# Designing a minibinder for a Sphingobium transcriptional regulator

The target is a transcriptional regulator from Sphingobium.

Target sequence: MTLQDYLSREGLTFTAFAALIGTKYPRTVERYAKGQQIPDRTMMLRIVDKTRSEVMPNDFYGVGHVAPDTSSSVAPSPGNSPATSPLAEETV

Starting binder: SNELDRAIKALLKRIWALSAIKEKLKKSADSEEARRLIRIINNILDRLEKRVDRLEAIKKAQQ

Structure prediction before any mutation:
Amino acid sequence: MTLQDYLSREGLTFTAFAALIGTKYPRTVERYAKGQQIPDRTMMLRIVDKTRSEVMPNDFYGVGHVAPDTSSSVAPSPGNSPATSPLAEETV
Amino acid sequence: SNELDRAIKALLKRIWALSAIKEKLKKSADSEEARRLIRIINNILDRLEKRVDRLEAIKKAQQ
Repeated sequence: MTLQDYLSREGLTFTAFAALIGTKYPRTVERYAKGQQIPDRTMMLRIVDKTRSEVMPNDFYGVGHVAPDTSSSVAPSPGNSPATSPLAEETV
Repeated sequence: SNELDRAIKALLKRIWALSAIKEKLKKSADSEEARRLIRIINNILDRLEKRVDRLEAIKKAQQ
């Protein structure tokens, strides 16, 4: 289920859930729920854990708009961006 | 130093308190006045979060 639906069902505020998963700012959870930011790997795991797997990673990819990847292709002026899509690079 | 840590802690305490107030406004009222207050709170949060980020960068640079 989406994070927004989970929070509504449980009667949790963004602030309460932020305390549960340990974000620095409560508005980070608001951005997650609105589809304005995708949680990083560490935060995603905490969300899955704290929601008992009712909110899963896929639930963040169909919520809203995902801002275009850097809003644009790598088509830079010099036309020399050899592989500029750092796909699947996991940062720890 | 202790002063930098205390400043960060105080700012975070204020950020979290304002966020809780905002959430209560969203639940208890759906009026133009409530939406205006929420926008004001969000503007204050913008400034406070930027200040925390700046202070934390300073603290990290001192390590």

All structures and binding effects described here are computed, and none is measured.

## The target's threonines and Arg27

Q: What does Glu23→Asp, in the binder's first helix, do to the starting design?

A: Predicted affinity rises, and this candidate becomes the baseline. Binder Glu23 only rests against target Thr13. Asp23 keeps that contact and adds hydrogen bonds to target Thr13 and Thr15, including the Thr15 backbone. The shorter side chain plausibly holds its carboxylate well among these hydrogen-bond donors.

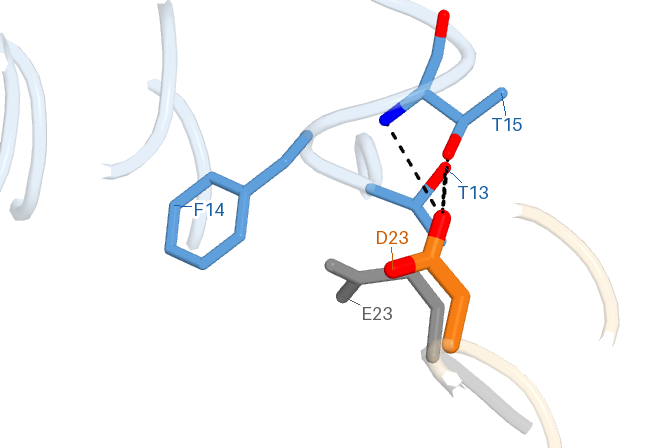
Glu23→Asp beside target Thr13, Phe14 and Thr15, with the old side chain gray, the new one orange and target residues blue. Only one of the repeated predictions is pictured each time, with dashes for its possible hydrogen bonds; only those that persist from model to model count as bonds in the text.

Q: How does Ala20→Leu + Asp23→Glu + Lys26→Ala, all in the first helix, compare?

A: Predicted affinity is about the same, so the baseline stays. Binder Leu20 leans on target Thr15, which alanine only grazed. Removing binder Lys26 loses a salt bridge to target Glu30 but also relieves a close approach to the like-charged target Lys34. Elsewhere, binder Leu12 reaches target Lys24 and binder Glu49 pairs with target Arg31. Here binder Glu23 hydrogen-bonds to both threonines, so that ability is not unique to aspartate. Gains and losses may cancel.

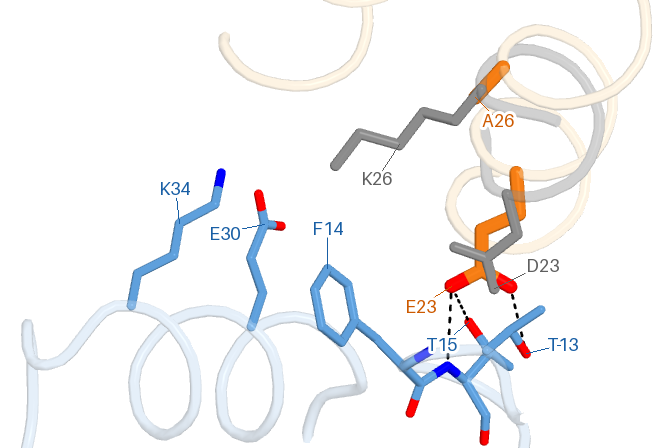
Asp23→Glu and Lys26→Ala with target Thr13, Phe14, Thr15, Glu30 and Lys34.

Q: What follows from Ala20→Ile + Asn42→His + Asp46→Leu, which spans both helices?

A: The calculation has no real preference, and the mutations are dropped. Binder Ile20 only grazes target Thr15. On the second helix, Leu46 gives up aspartate's salt bridge to target Arg27, and binder Leu45 also loses touch with it. Binder His42 and Glu49 now pack against the arginine, which may compensate.

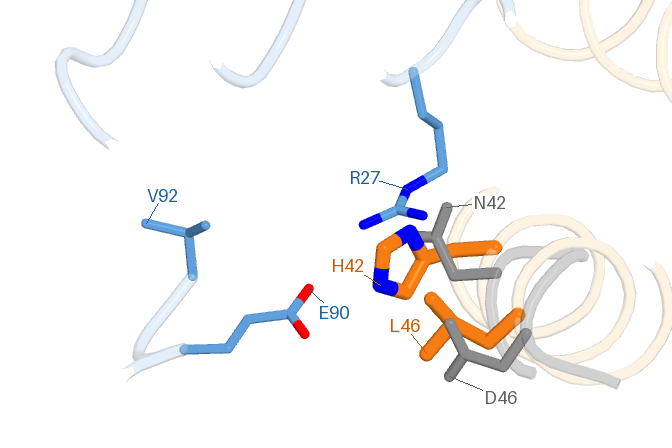
Asp46→Leu and Asn42→His with target Arg27, Glu90 and Val92.

## The binder's two helices and their faces

Q: Does Ala10→Arg, early in the first helix, change anything?

A: Predicted affinity holds level, and the baseline stands. Neither side chain makes lasting contact with the target, so the added charge has no evident partner there.

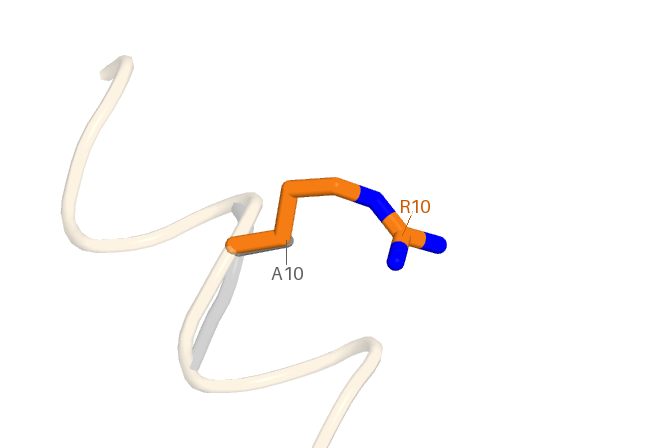
Ala10→Arg, with no target residue near enough to draw.

Q: How does Lys26→Leu + Leu45→Ile + Glu49→Ala fare?

A: It is far inferior by the score and is discarded. No reliable complex emerges, so only the old contacts offer clues. Binder Lys26 pairs with target Glu30, binder Leu45 lies against target Arg27, and binder Glu49 engages target Tyr25 and Arg27. The mutations remove charged partners from both helices, but this candidate cannot separate their effects.

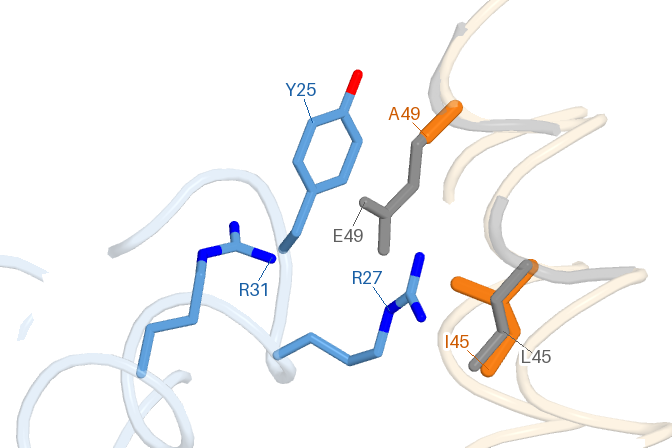
Glu49→Ala and Leu45→Ile overlaid on the baseline pose, with target Tyr25, Arg27 and Arg31.

Q: What is the effect of Ser19→Asn + Lys24→Glu + Ile40→Arg in the binder?

A: The candidate is predicted to bind more tightly, and all three mutations join Asp23 in the baseline. The contacts do not explain the gain. Binder Asn19 sits against target Pro26 as serine did, while binder positions 24 and 40 stay clear of the target before and after. No single mutation can take the credit.

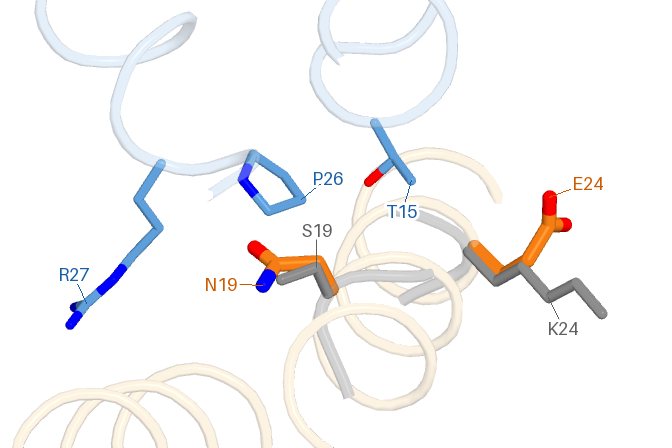
Binder Ser19→Asn and Lys24→Glu with target Thr15, Pro26 and Arg27.

## Around target Lys24, Tyr25 and Pro26

Q: Where does Leu12→Asp + Leu45→Trp + Asp53→Trp lead?

A: Predicted affinity falls sharply, and the baseline is kept. The candidate cannot be placed with confidence. In the baseline, binder Leu12 covers target Lys24 and Tyr25, while binder Asp53 forms a salt bridge with that lysine and a hydrogen bond with the tyrosine. Putting charge into a nonpolar contact, losing those polar bonds, or crowding target Arg27 with binder Trp45 could each contribute.

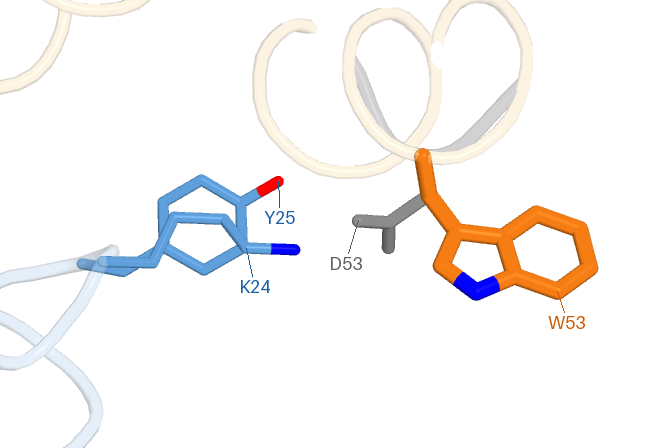
Asp53→Trp overlaid on the baseline pose, with target Lys24 and Tyr25.

Q: What happens with Glu49→Ala alone, in the second helix?

A: It is strongly disfavored by the calculation and is not kept. Binder Glu49 lies against target Tyr25, hydrogen-bonds to it through its own backbone, and forms a salt bridge with target Arg27. Alanine has neither the reach nor the charge, which probably explains why no dependable binding mode remains. This mutation could account for the earlier drop with Lys26→Leu + Leu45→Ile + Glu49→Ala, though its companions there need not be harmless.

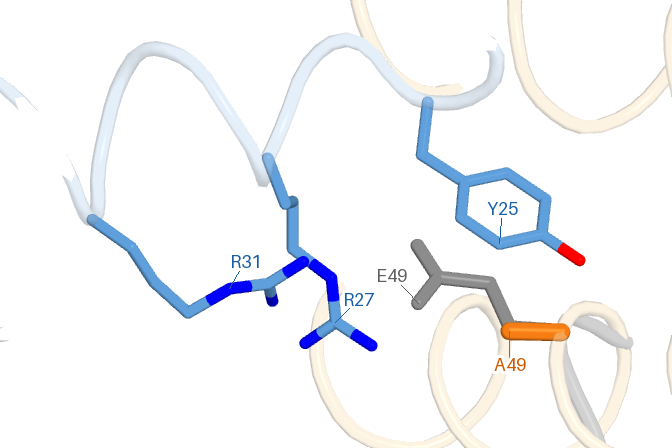
Glu49→Ala overlaid on the baseline pose, with target Tyr25, Arg27 and Arg31.

Q: How does the design respond to Asn19→Phe, in the first helix?

A: It is predicted to bind more weakly, so Asn19 stays. Asparagine touches only target Pro26, whereas the ring also reaches target Phe14, Arg27 and Glu30, and the backbone of binder Asn42 gains a hydrogen bond to target Arg27. More contact does not guarantee a better prediction. One possibility is that a bulky nonpolar ring sits poorly beside charged groups that need water or ionic partners.

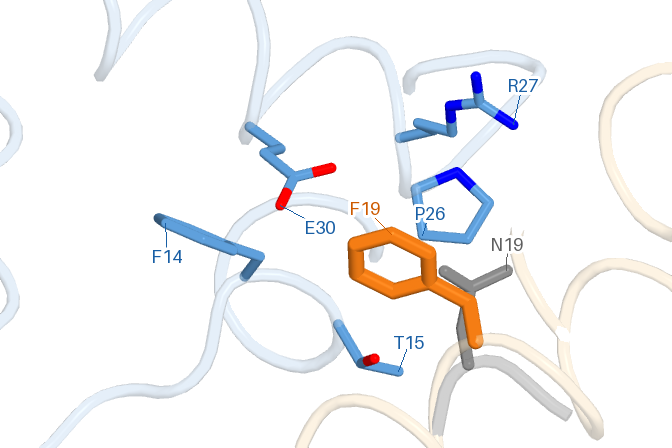
Asn19→Phe among target Phe14, Thr15, Pro26, Arg27 and Glu30.

Q: What about Asn19→Ser + Ile21→Arg + Lys22→Ser, along the same helix?

A: It is roughly equal by the score, leaving the baseline in place. Binder Ser19 still meets target Pro26, and binder position 21 remains outside the interface. Binder Lys22's salt bridge to target Glu30 disappears, as does binder Asp23's hydrogen bond to target Thr13. Both seem dispensable in this combination, the bridge perhaps because binder Lys26 also pairs with that glutamate.

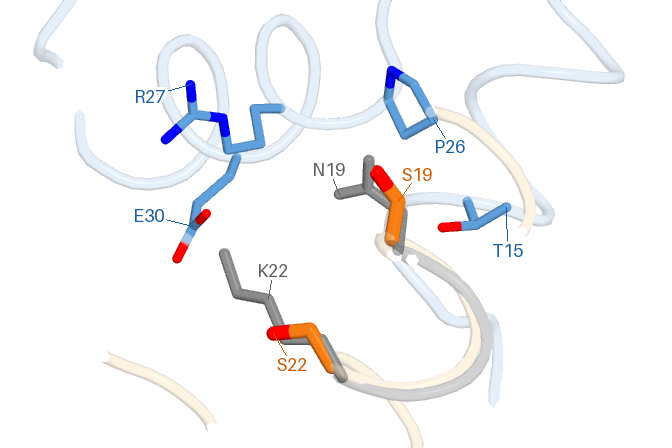
Asn19→Ser and Lys22→Ser with target Thr15, Pro26, Arg27 and Glu30.

Q: What does the calculation make of Trp16→Arg + Lys27→Arg + Asp46→Met?

A: The set is expected to reduce affinity greatly and is left behind. The modelled placement becomes uncertain. Binder Trp16 normally spreads over target Thr15, Ala18, Ala19, Lys24 and Pro26 and hydrogen-bonds to the backbone of that lysine. Flexible, charged arginine is probably a poor substitute on this largely nonpolar patch. However, binder Asp46's salt bridge to target Arg27 is removed too. Binder Lys27, which only brushes target Thr13, is a less likely cause.

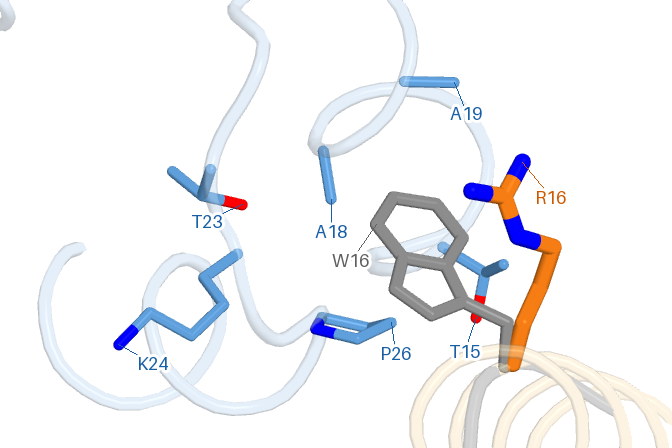
Trp16→Arg overlaid on the baseline pose, with target Thr15, Ala18, Ala19, Lys24 and Pro26.

## The second helix opposite target Arg27

Q: How does Asn19→Ser + Lys27→Glu + Glu49→Leu compare with the baseline?

A: Predicted affinity falls steeply, and nothing is carried forward. There is no trustworthy structure to inspect. Serine has been tolerated at binder position 19 and binder Lys27 is peripheral, so suspicion rests on Glu49→Leu. Leucine could offer target Tyr25 a nonpolar surface, but it cannot form a salt bridge with target Arg27.

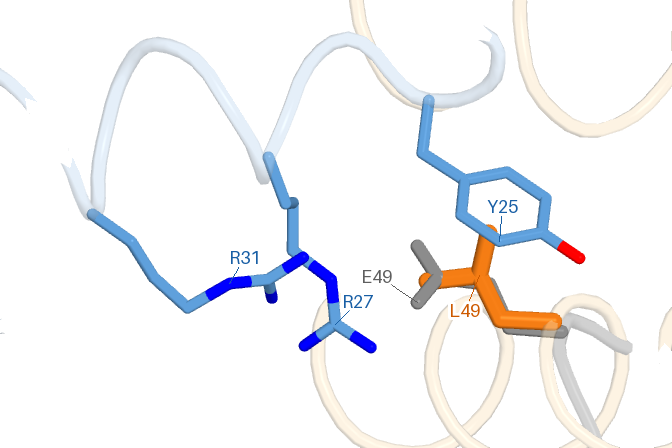
Glu49→Leu overlaid on the baseline pose, with target Tyr25, Arg27 and Arg31.

Q: What does Leu45→Ile do on its own?

A: It is inferior by the score, and leucine is retained. Both isomers touch target Arg27, but with isoleucine that arginine loses its salt bridge to binder Glu49 and lies near the positive charge of binder Lys22. Branching closer to the backbone may nudge the arginine into less suitable surroundings.

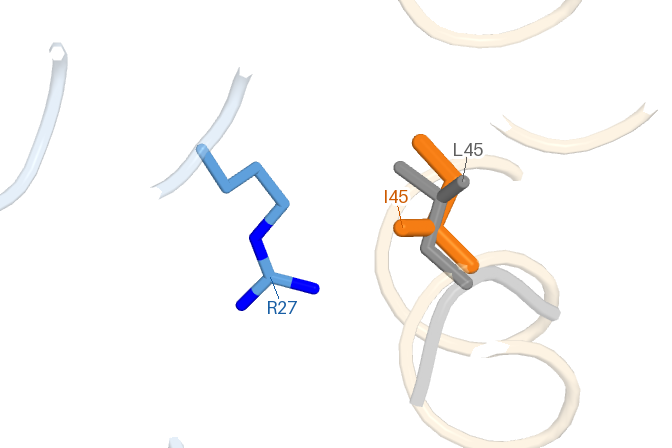
Leu45→Ile beside target Arg27.

Q: What is the result of Glu49→Gln?

A: The candidate is predicted to bind far more weakly, so glutamate stays. No well-defined complex is found. Glutamine is nearly the same size and could in principle keep the packing and backbone hydrogen bond with target Tyr25, but it is neutral. This is the clearest sign that the negative charge facing target Arg27 matters at binder position 49.

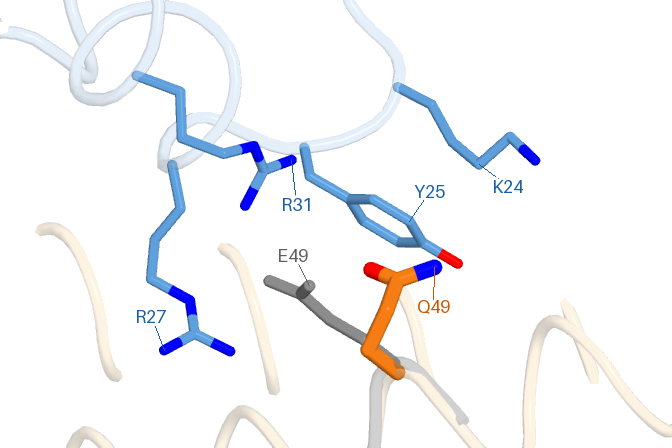
Glu49→Gln overlaid on the baseline pose, with target Lys24, Tyr25, Arg27 and Arg31.

## The target's Tyr25 loop and neighboring helices

Q: How does Ile15→Arg + Trp16→Leu + Lys22→Gln, in the binder's first helix, turn out?

A: It is heavily disfavored by the calculation and is set aside. Its position on the target is unresolved. Binder Ile15 had given target Tyr25 a nonpolar neighbor, and arginine brings charge there. Leucine lacks binder Trp16's broad ring and hydrogen-bond donor. Since binder Lys22's bridge to target Glu30 was expendable in another combination, the first two mutations are the likelier causes.

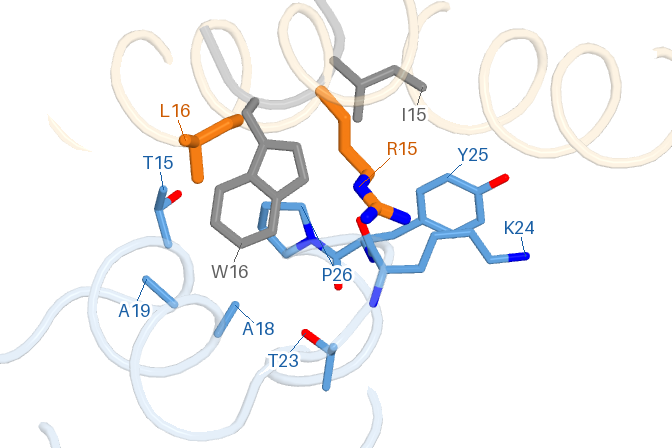
Trp16→Leu and Ile15→Arg overlaid on the baseline pose, with target Thr15, Ala18, Ala19, Lys24, Tyr25 and Pro26.

Q: What comes of Lys26→Asn + Asn42→Arg + Leu45→Phe?

A: Predicted affinity falls a long way, and the baseline holds. Without a credible bound arrangement, any explanation is tentative. Binder Asn26 cannot keep the salt bridge to target Glu30. Binder Arg42 puts positive charge where asparagine skimmed target Arg27, and binder Phe45 enlarges a side chain that rests on the same arginine. Repulsion and crowding there are both plausible.

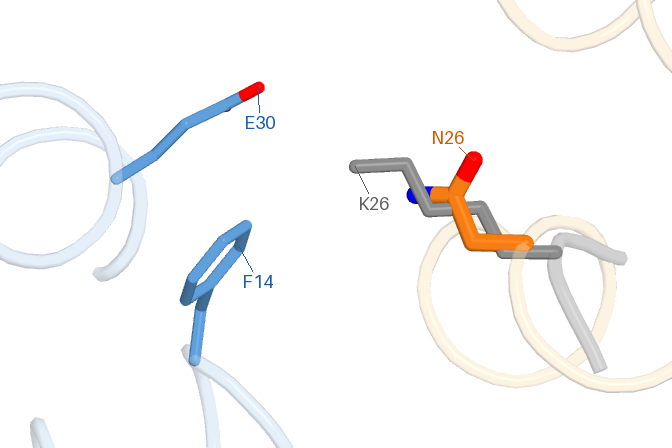
Lys26→Asn overlaid on the baseline pose, with target Phe14 and Glu30.

Q: How does Lys27→Val, late in the first helix, affect the design?

A: Expected affinity is essentially unchanged, and the mutation is not adopted. Binder Lys27 has only a glancing contact with target Thr13 and valine has no persistent one, so little appears to be at stake.

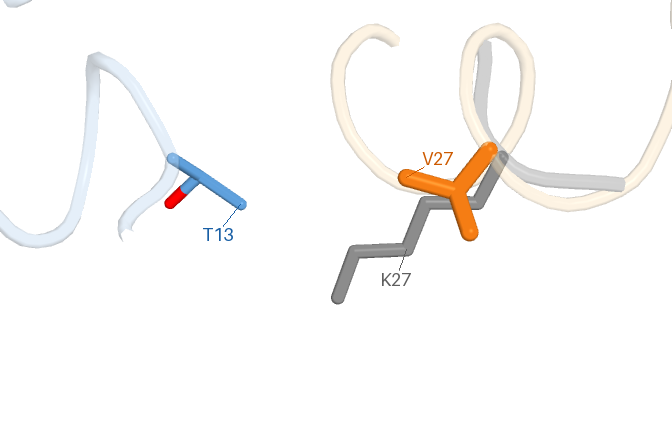
Lys27→Val near target Thr13.

Q: What is predicted for Leu12→Ile + Glu49→Phe + Glu56→Phe?

A: It is much inferior by the score and is not taken up. The binder has no convincing placement. The phenylalanines remove the salt bridges from binder Glu49 to target Arg27 and from binder Glu56 to target Lys24, while Ile12 reshapes a side chain that touched target Lys24 and Tyr25. Given the single mutations at position 49, losing that glutamate may be explanation enough.

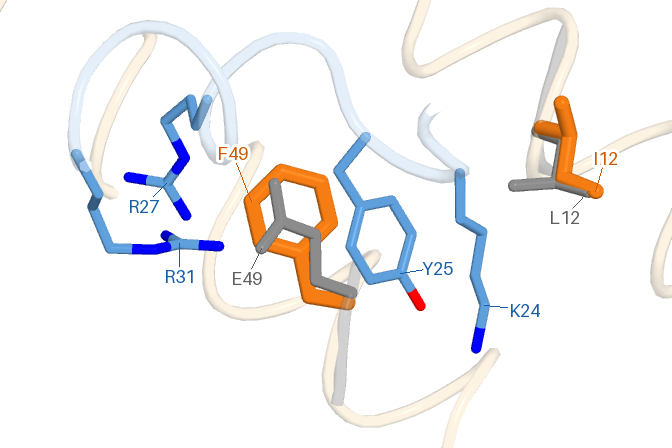
Glu49→Phe and Leu12→Ile overlaid on the baseline pose, with target Lys24, Tyr25, Arg27 and Arg31.

## The interface as a whole

The best design carries Ser19→Asn + Glu23→Asp + Lys24→Glu + Ile40→Arg. It is predicted to bind far more tightly than the starting binder, and its interface is modelled with confidence.

Final binder: SNELDRAIKALLKRIWALNAIKDELKKSADSEEARRLIRRINNILDRLEKRVDRLEAIKKAQQ

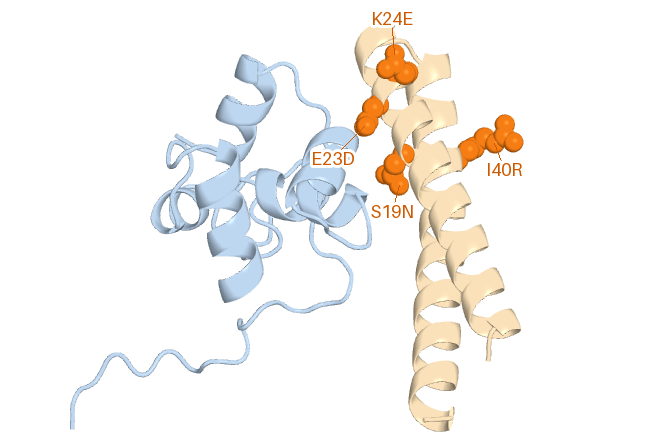
The final complex, with the target pale blue, the binder pale orange and side chains that differ from the start as orange spheres.

The predictions favor an acidic second helix facing target Lys24, Tyr25 and Arg27. Binder Glu49 has the firmest support: every candidate that replaces it drops sharply, even with glutamine. Binder Asp46, Asp53 and Glu56 add salt bridges, though none is tested alone and Asp46 is replaceable in one combination. Beside target Arg27, leucine is preferred to isoleucine at binder position 45.

The predictions also favor keeping binder Trp16 on the patch around target Ala18 and Pro26, and nonpolar binder Leu12 and Ile15 against target Tyr25, although this evidence comes from combined mutations. Binder Val52 touches the same tyrosine but is never varied. Aspartate at binder position 23 suits the target threonines, and a small polar side chain, asparagine or serine, suits binder position 19. Binder Lys22 and Lys26 both pair with target Glu30, and each is lost in one candidate without a net penalty. Binder positions 10, 20 and 27 show some freedom.

The calculation argues against removing the charge at binder position 49 or placing phenylalanine at position 19. Less directly, it argues against replacing binder Trp16, putting charges into the nonpolar contacts around target Tyr25, and crowding target Arg27 with large rings at binder position 45 or a nearby positive charge.